# A nanobody against an N-acetyltransferase domain-containing protein

The target, an N-acetyltransferase domain-containing protein: MTDLRFAKEPDASRYTLHRGDDLVSVLDYRDDGRTVAMTRAYTVPTFRGHGYAGELVERAVEELEARGDRKVIPVCWYVADWFDANPSRRGILNPRP

The starting nanobody, numbered sequentially along its chain: QVQLVESGGGLVRTGGSLRLSCAASGSISSNTLTKWYRQAPGLQREWIATITSSGIPDYASSVEGRFTGSRENEETVYLYLNNLEPEDTAVYYCEVVDLGDEERYWGQGTQVTVSS

The predicted pose of the binder on its target:
């Protein structure tokens, strides 16, 4: 089993996933105090094909659901499609923008 | 390398039906979406349907009730077009989004022409 370390880095406006000391995936966002726009999902090329982007999005969504004070805009194509594949999680989406 | 092939397009009369298929060849993960789009001449490409890996469909309002998506297996999805109208004339494309491999694949499109 691979140890994955999820982190929110507010100063850099991103969520990260590490495997050991390696940064494997990044989810960039903009937070205006009410809405979190998820703008870019990126997995380092050598780590692609292991589902890390999906894991990172899921954990970021879990963090925001637990806070309960934000809605999400899926600006990034990966995030938008992640929500299409996970329709039970769409309750956190901003319904208008 | 994954290749997608759309098929099943053609010429039909108003009120007719067609079955489109989207078949993937090559290595794809079990965590995918298949999306259908269409593009009429001079217009922007329009999303019309999404079918999840488990076969759950979602539709654009412009086609809901007339079009039905279903998944045959991990590689093949169908889109049934019923009660076709001339405004449905377009090239229909499928996109496979592989969320496991973080890749997107497009087909070349299949023409649907609906005569009055």
């Amino acid at each position: 089993m691979t140890d994955l370390r999820f982190a929110k880095e507010p100063d850099a406006s991103r969520y990260t996933l590490h495997r050991g000391d390696d940064l494997v995936s990044v989810l960039d966002y903009r937070d205006d105090g009410r809405t979190v726009a998820m703008t870019r999902a990126y997995t380092v090329p050598t780590f692609r094909g292991h589902g890390y982007a999906g894991e990172l999005v899921e954990r970021a969504v879990e963090e925001l659901e637990a806070r309960g004070d934000r809605k999400v805009i899926p600006v990034c194509w990966y995030v938008a499609d992640w929500f299409d594949a996970n329709p039970s999680r769409r309750g956190i989406l901003n319904p208008r923008p | 390398q994954v290749q997608l092939v759309e098929s099943g397009g053609g010429l039909v009369r108003t009120g007719g039906s067609l079955r489109l298929s989207c078949a993937a060849s090559g290595s794809i993960s079990s965590n995918t979406l298949t999306k259908w789009y269409r593009q009429a001449p001079g217009l922007q490409r329009e999303w019309i349907a999404t079918i999840t890996s488990s076969g759950i469909p979602d539709y654009a309002s412009s086609v809901e009730g007339r079009f039905t998506g279903s998944r045959e297996n991990e590689e093949t999805v169908y889109l049934y077009l019923n009660n076709l109208e001339p405004e449905d004339t377009a090239v229909y494309y499928c996109e496979v989004v592989d969320l496991g491999d973080e890749e997107r694949y497009w087909g070349q499109g299949t023409q649907v022409t609906v005569s009055s």

The structures and binding effects described here, however plausible, are computed predictions rather than measurements.

## CDR1 and the target helix

Q: The binder's Leu33 rests against Asp81, Asp84 and Ala85 on a target helix, while its CDR3 residue Asp101 grazes target Gly49. Do L33S and D101E together improve complementarity?

A: No, predicted binding worsens, and the starting design remains the current lead. Glu101 meets Gly49 more fully, but Ser33 only skims Ala85. Lost helix packing is a likely cause, although the two substitutions cannot be judged separately.

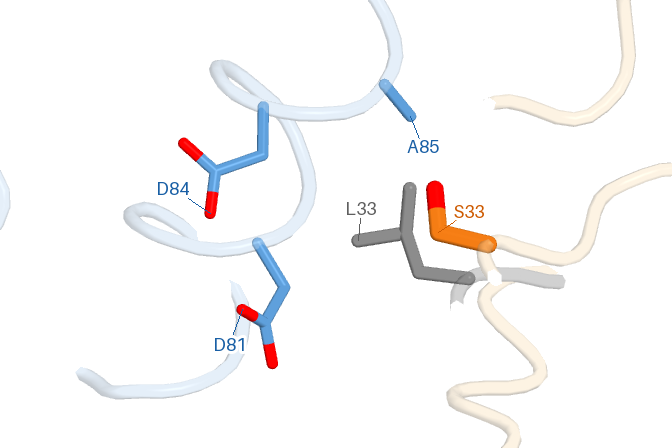
L33S beside target Asp81, Asp84 and Ala85, with the old side chain gray, the new one orange and target residues blue. Throughout, dashed lines are the polar contacts of just the one model drawn; only those that persist from model to model count as bonds in the text.

## CDR3 and the surface around target Tyr78

Q: The binder's Val97 sits against target Trp77 and Asp81. What is the effect of V97Y on binding?

A: Negative, and strongly so in the prediction. The variant cannot be placed reliably on the target. Perhaps a space that suits valine has no room for a tyrosine ring.

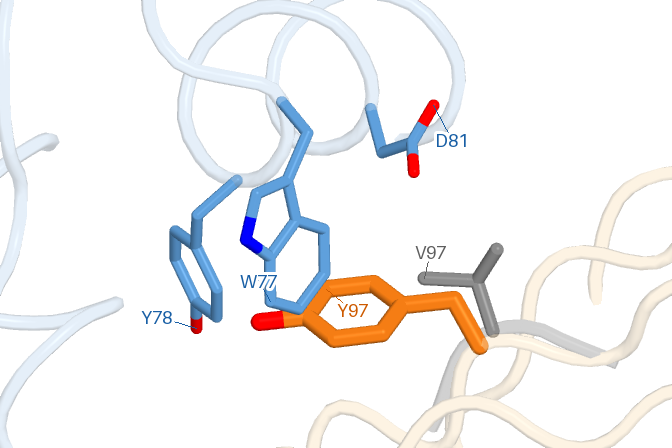
V97Y laid onto the earlier design's pose, with target Trp77, Tyr78 and Asp81.

Q: The binder's Gly100 only brushes the target loop at Gly49, His50 and Gly51. Could you tell me whether G100N improves affinity?

A: Yes, predicted affinity improves, and this variant becomes the current lead. Asn100 lies against Gly49 and Gly51 and makes a backbone-to-backbone hydrogen bond with Gly49. Closer engagement of the loop seems to outweigh a lost contact between binder Leu99 and target Trp82.

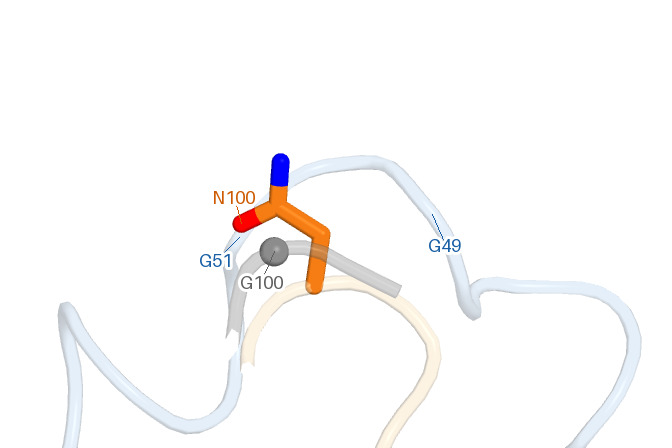
G100N beside target Gly49 and Gly51.

Q: The binder's Arg104 leans on target Trp77. Does R104F improve the fit?

A: No, modelled binding is much worse. Phe104 still touches Trp77, but salt bridges disappear elsewhere, from binder Lys35 to target Asp84 and from binder Asp58 to target Arg90. Arginine can lay its positive charge over a tryptophan ring, which may help orient the whole binder.

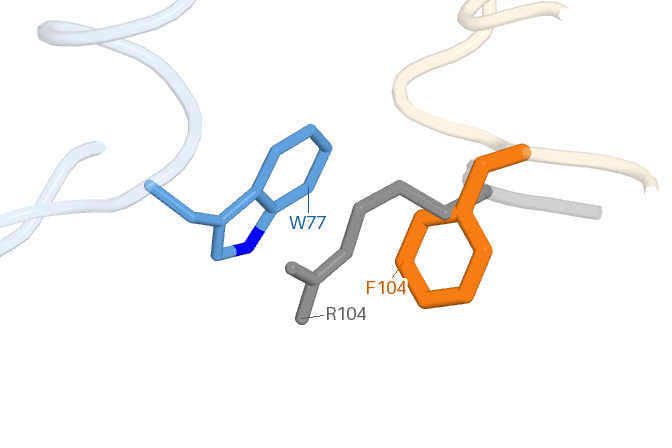
R104F beside target Trp77.

Q: The binder's Glu102 hydrogen-bonds to Thr43 on a target strand and touches target Ala53 and Tyr78. What does E102F do to binding?

A: Negative, with a large predicted loss. Phe102 spreads across target Ala41, Tyr42, Thr43, Ala53, Trp77 and Tyr78, but the hydrogen bond is gone. Broader contact apparently cannot replace that polar interaction.

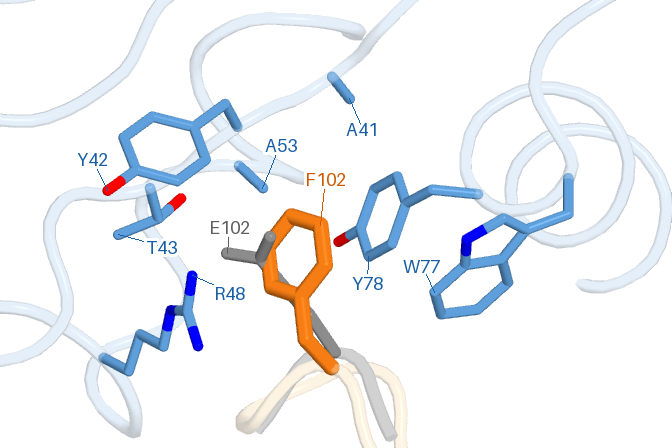
E102F among target Ala41, Tyr42, Thr43, Arg48, Ala53, Trp77 and Tyr78.

Q: The binder's Leu99 touches target Tyr78 and Asp81, with its backbone hydrogen-bonded to Tyr78, and its Asp101 just reaches target Arg48 and Gly49. Would you tell me whether L99F with D101Y improves affinity?

A: Yes, computed affinity rises, and both substitutions join G100N in the current lead. Phe99 keeps leucine's contacts and adds target Trp82 and Ala85, while Tyr101 settles against Arg48 and Gly49. Binder Glu102 also draws against target Thr43 and gains a hydrogen bond to its backbone. The rings plausibly fill out the interface, though this variant cannot apportion the credit.

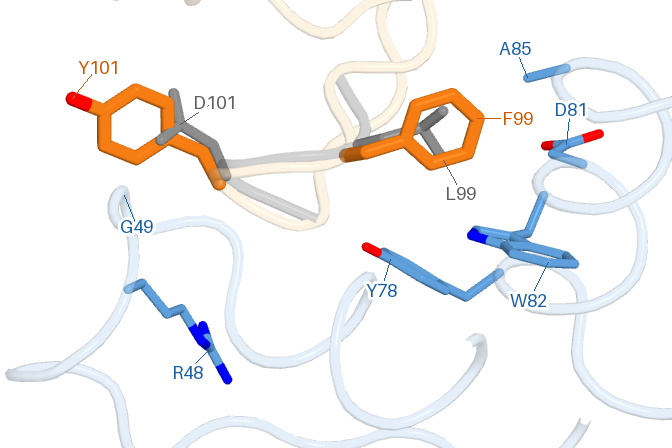
L99F and D101Y with target Arg48, Gly49, Tyr78, Asp81, Trp82 and Ala85.

Q: The binder's Glu102 now hydrogen-bonds to the side chain and backbone of target Thr43, nestled among Thr43, Ala53 and Tyr78. Does E102N improve complementarity?

A: No, predicted binding falls sharply, and no trustworthy bound arrangement emerges. Asparagine is shorter and uncharged, so it probably cannot reproduce glutamate's hold on Thr43.

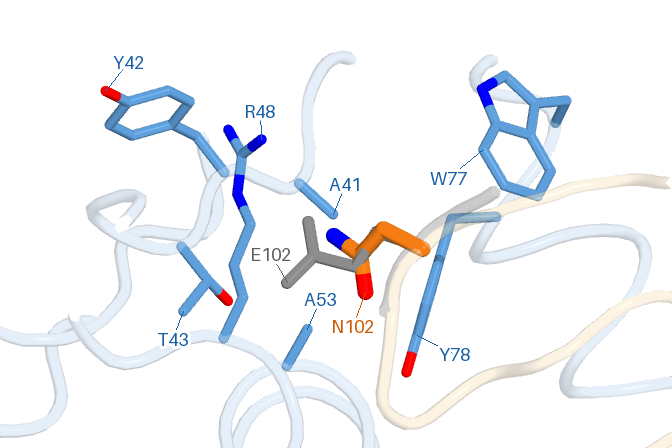
E102N with target Ala41, Tyr42, Thr43, Arg48, Ala53, Trp77 and Tyr78.

Q: The binder's Phe99 covers target Tyr78, Asp81, Trp82 and Ala85. What verdict describes the effect of F99I?

A: Negative, by a wide computed margin. Ile99 keeps the backbone hydrogen bond to Tyr78 but misses Trp82, and binder Glu102 loses its packing against target Thr43 and its bond to that residue's backbone. This suggests that the ring both reaches Trp82 and helps seat the rest of CDR3.

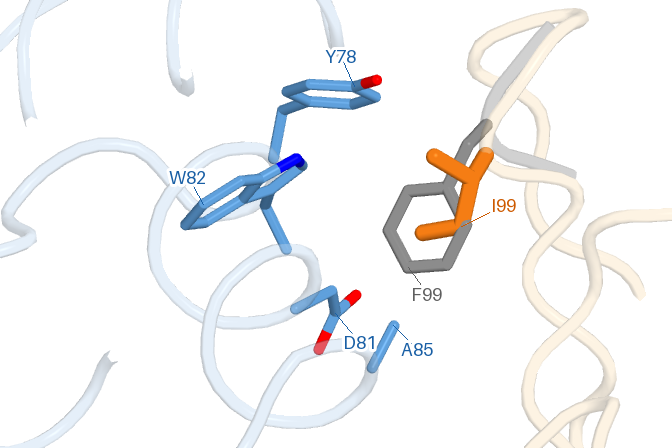
F99I beside target Tyr78, Asp81, Trp82 and Ala85.

## CDR3 and the target's glycine-rich loop

Q: The binder's Asn100 lies against target Gly49, their backbones hydrogen-bonded. May I ask whether N100D improves affinity?

A: No, predicted affinity is about steady, and the current lead keeps asparagine. Asp100 makes the same contacts. The two side chains are nearly alike in shape, which seems to matter more here than charge.

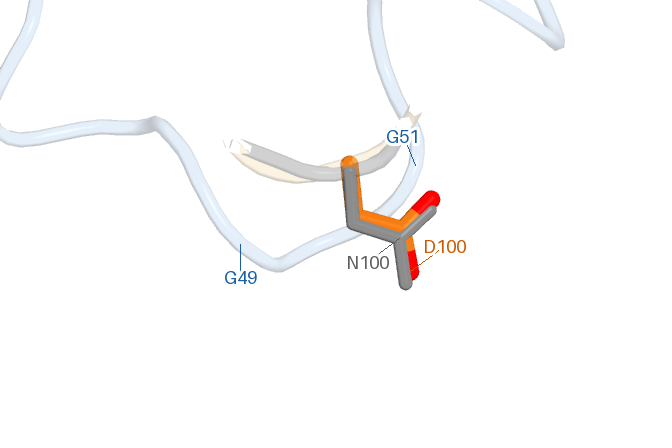
N100D beside target Gly49 and Gly51.

Q: Starting from the same pairing of binder Asn100 with target Gly49, does N100H improve the fit?

A: No, modelled binding worsens. His100 retains the backbone bond and touches target Gly51 as well as Gly49, so the contacts do not explain the decline.

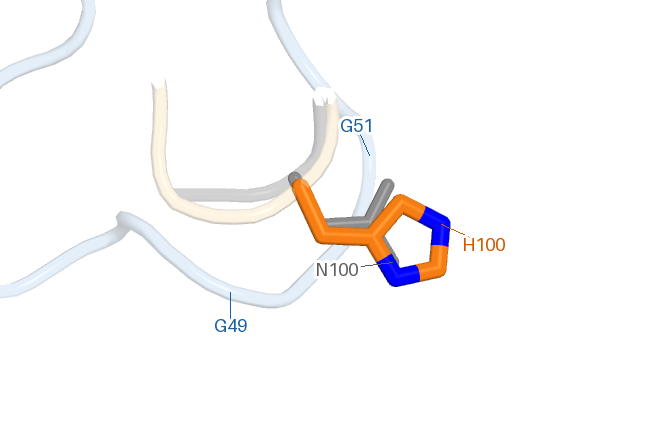
N100H beside target Gly49 and Gly51.

Q: N100G removes the binder side chain next to target Gly49, restoring the original residue. Its effect?

A: Negative, and the predicted drop is large. Gly100 keeps the backbone hydrogen bond but no longer nestles against Gly49. A compact side chain probably contributes packing and restrains a loop that glycine leaves flexible.

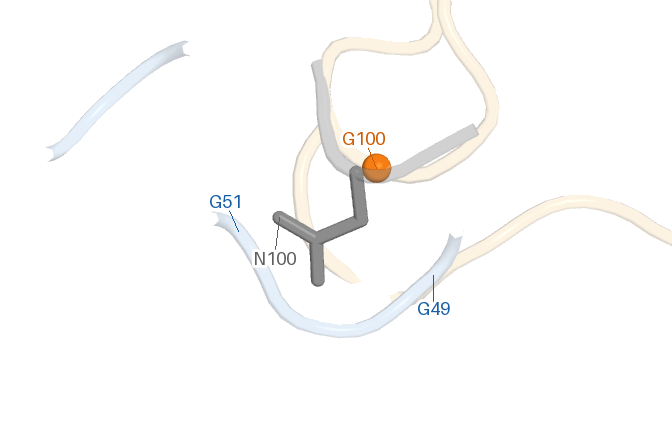
N100G beside target Gly49 and Gly51.

## CDR2 and target Arg90

Q: In the current lead, the binder's Asp58 makes only glancing contact with target Arg90. Could you say whether D58E improves affinity?

A: Yes, affinity is predicted to improve, and D58E is carried into the current lead. Glu58 forms a salt bridge with Arg90. Its extra methylene group likely brings the same negative charge within comfortable reach.

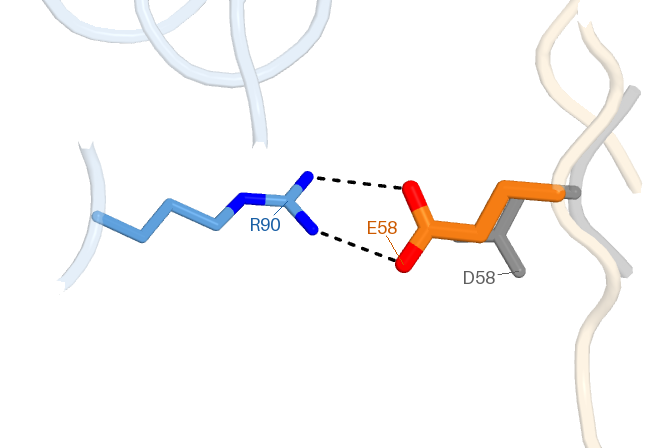
D58E beside target Arg90.

## CDR3 along the target's loop and strand

Q: The binder's Tyr101 rests on target Arg48 and Gly49, while its Glu102 holds target Thr43 and touches Ala53 and Tyr78. Do Y101D and E102D together improve complementarity?

A: No, computed binding is far weaker. Asp101 scarcely reaches Gly49, and Asp102 leaves Thr43 to hydrogen-bond with the Gly49 backbone. Binder Asn100 comes off Gly49, shifting its backbone bond to target Gly51, and binder Arg104 loses target Trp77. The shorter side chains appear to reseat CDR3, but neither can be blamed alone.

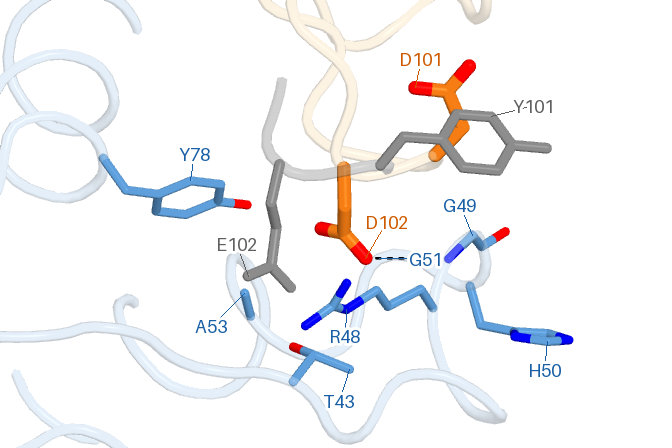
Y101D and E102D with target Thr43, Arg48, Gly49, His50, Gly51, Ala53 and Tyr78.

Q: The binder's Asn100 still touches target Gly49 and bonds to its backbone. With Glu58 now in the binder, what is the effect of N100D?

A: Neutral, by prediction, so the current lead stands. Asp100 preserves the Gly49 contacts, and binder Lys35 gains packing against target Asp84 without evident benefit. Again the position seems to tolerate a negative charge.

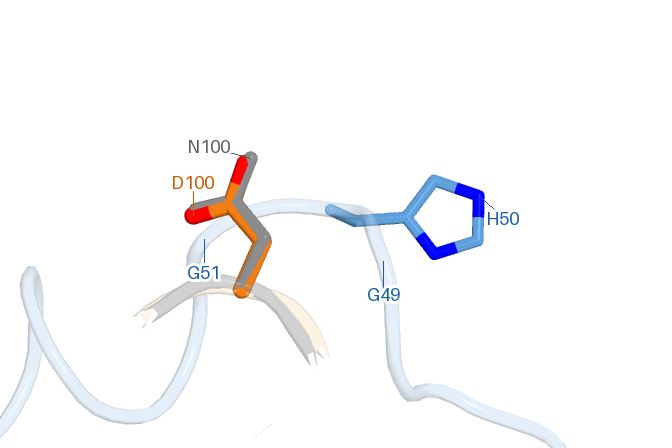
N100D beside target Gly49, His50 and Gly51.

Q: The binder's Tyr101 lies along target Arg48 and Gly49. Would you kindly tell me whether Y101F improves affinity?

A: No, expected affinity is about the same, and tyrosine stays. Phe101 keeps the Gly49 contact and loses Arg48, suggesting that neither the hydroxyl nor the Arg48 contact contributes much.

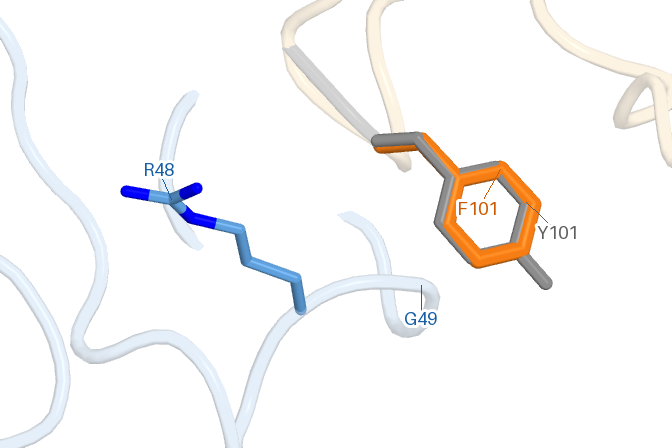
Y101F beside target Arg48 and Gly49.

Q: The binder's Glu102 hydrogen-bonds to target Thr43 beside Ala53 and Tyr78. Does E102Y, offering both a ring and a hydroxyl, improve the fit?

A: No, predicted binding worsens greatly. Tyr102 hydrogen-bonds to the backbone of target Ala41 and touches Ala41, Tyr42, Arg48, Trp77 and Tyr78, but loses Thr43. As with phenylalanine, added surface seems a poor trade for a carboxylate that reaches Thr43.

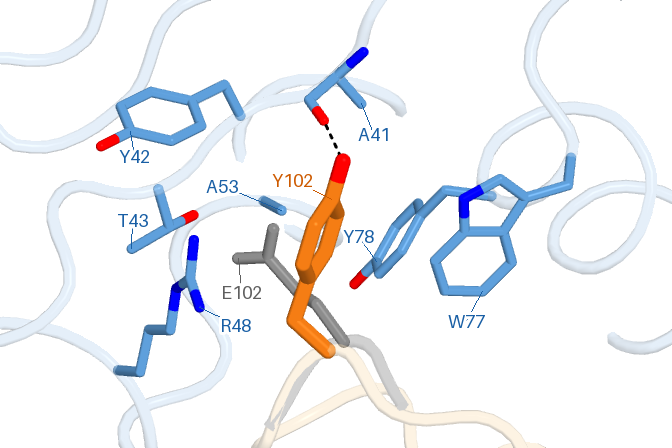
E102Y among target Ala41, Tyr42, Thr43, Arg48, Ala53, Trp77 and Tyr78.

## CDR1 beside target Asp81

Q: The binder's Leu33 spans target Asp81, Asp84 and Ala85. What is the effect of L33H?

A: Negative, with a steep fall in modelled binding. His33 touches Asp84 and Ala85 but loses Asp81. Although these neighbours include acids, leucine's nonpolar branched shape probably fits the helix better than a polar ring, a reading consistent with the earlier serine variant.

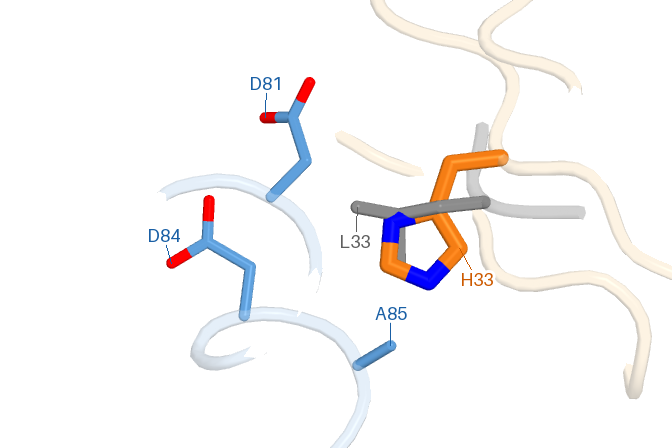
L33H beside target Asp81, Asp84 and Ala85.

## The whole interface

The best design carries D58E, L99F, G100N and D101Y. It is predicted to bind far better than the starting nanobody, with a confidently modelled interface.

Its sequence: QVQLVESGGGLVRTGGSLRLSCAASGSISSNTLTKWYRQAPGLQREWIATITSSGIPEYASSVEGRFTGSRENEETVYLYLNNLEPEDTAVYYCEVVDFNYEERYWGQGTQVTVSS

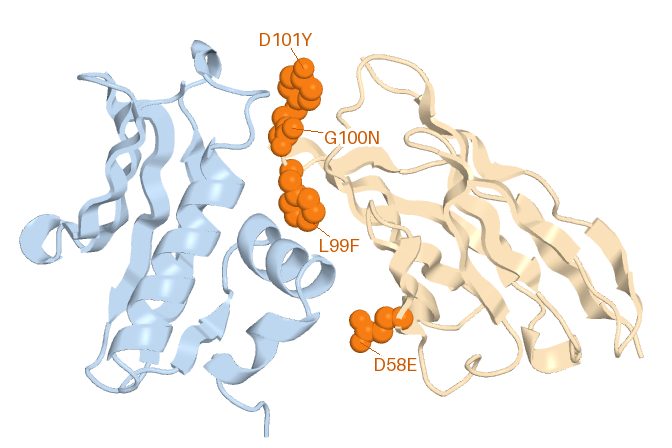
The final complex, with the target pale blue, the binder pale orange and side chains that differ from the start as orange spheres.

The predictions favor a binder whose CDR3 joins the target's helix, loop and strand. Binder position 102 calls for glutamate, apparently for its reach and hydrogen bonding to target Thr43. Position 99 prefers phenylalanine, which extends to target Trp82. Against target Gly49, position 100 suits a compact polar residue, asparagine or aspartate, and position 101 does about equally well with tyrosine or phenylalanine.

Around that core, the models favor aliphatic Leu33 and Val97 on the binder against the target helix, Arg104 against target Trp77, and Glu58 paired with target Arg90. Binder Lys35 forms salt bridges with target Asp81 and Asp84, though no variant tests it.

The predictions argue against aromatic or shorter side chains at binder position 102, isoleucine at 99, glycine or histidine at 100, tyrosine at 97, phenylalanine at 104 and polar replacements at 33. Added bulk is favored where it extends the interface while preserving the hydrogen bonds and salt bridges already there.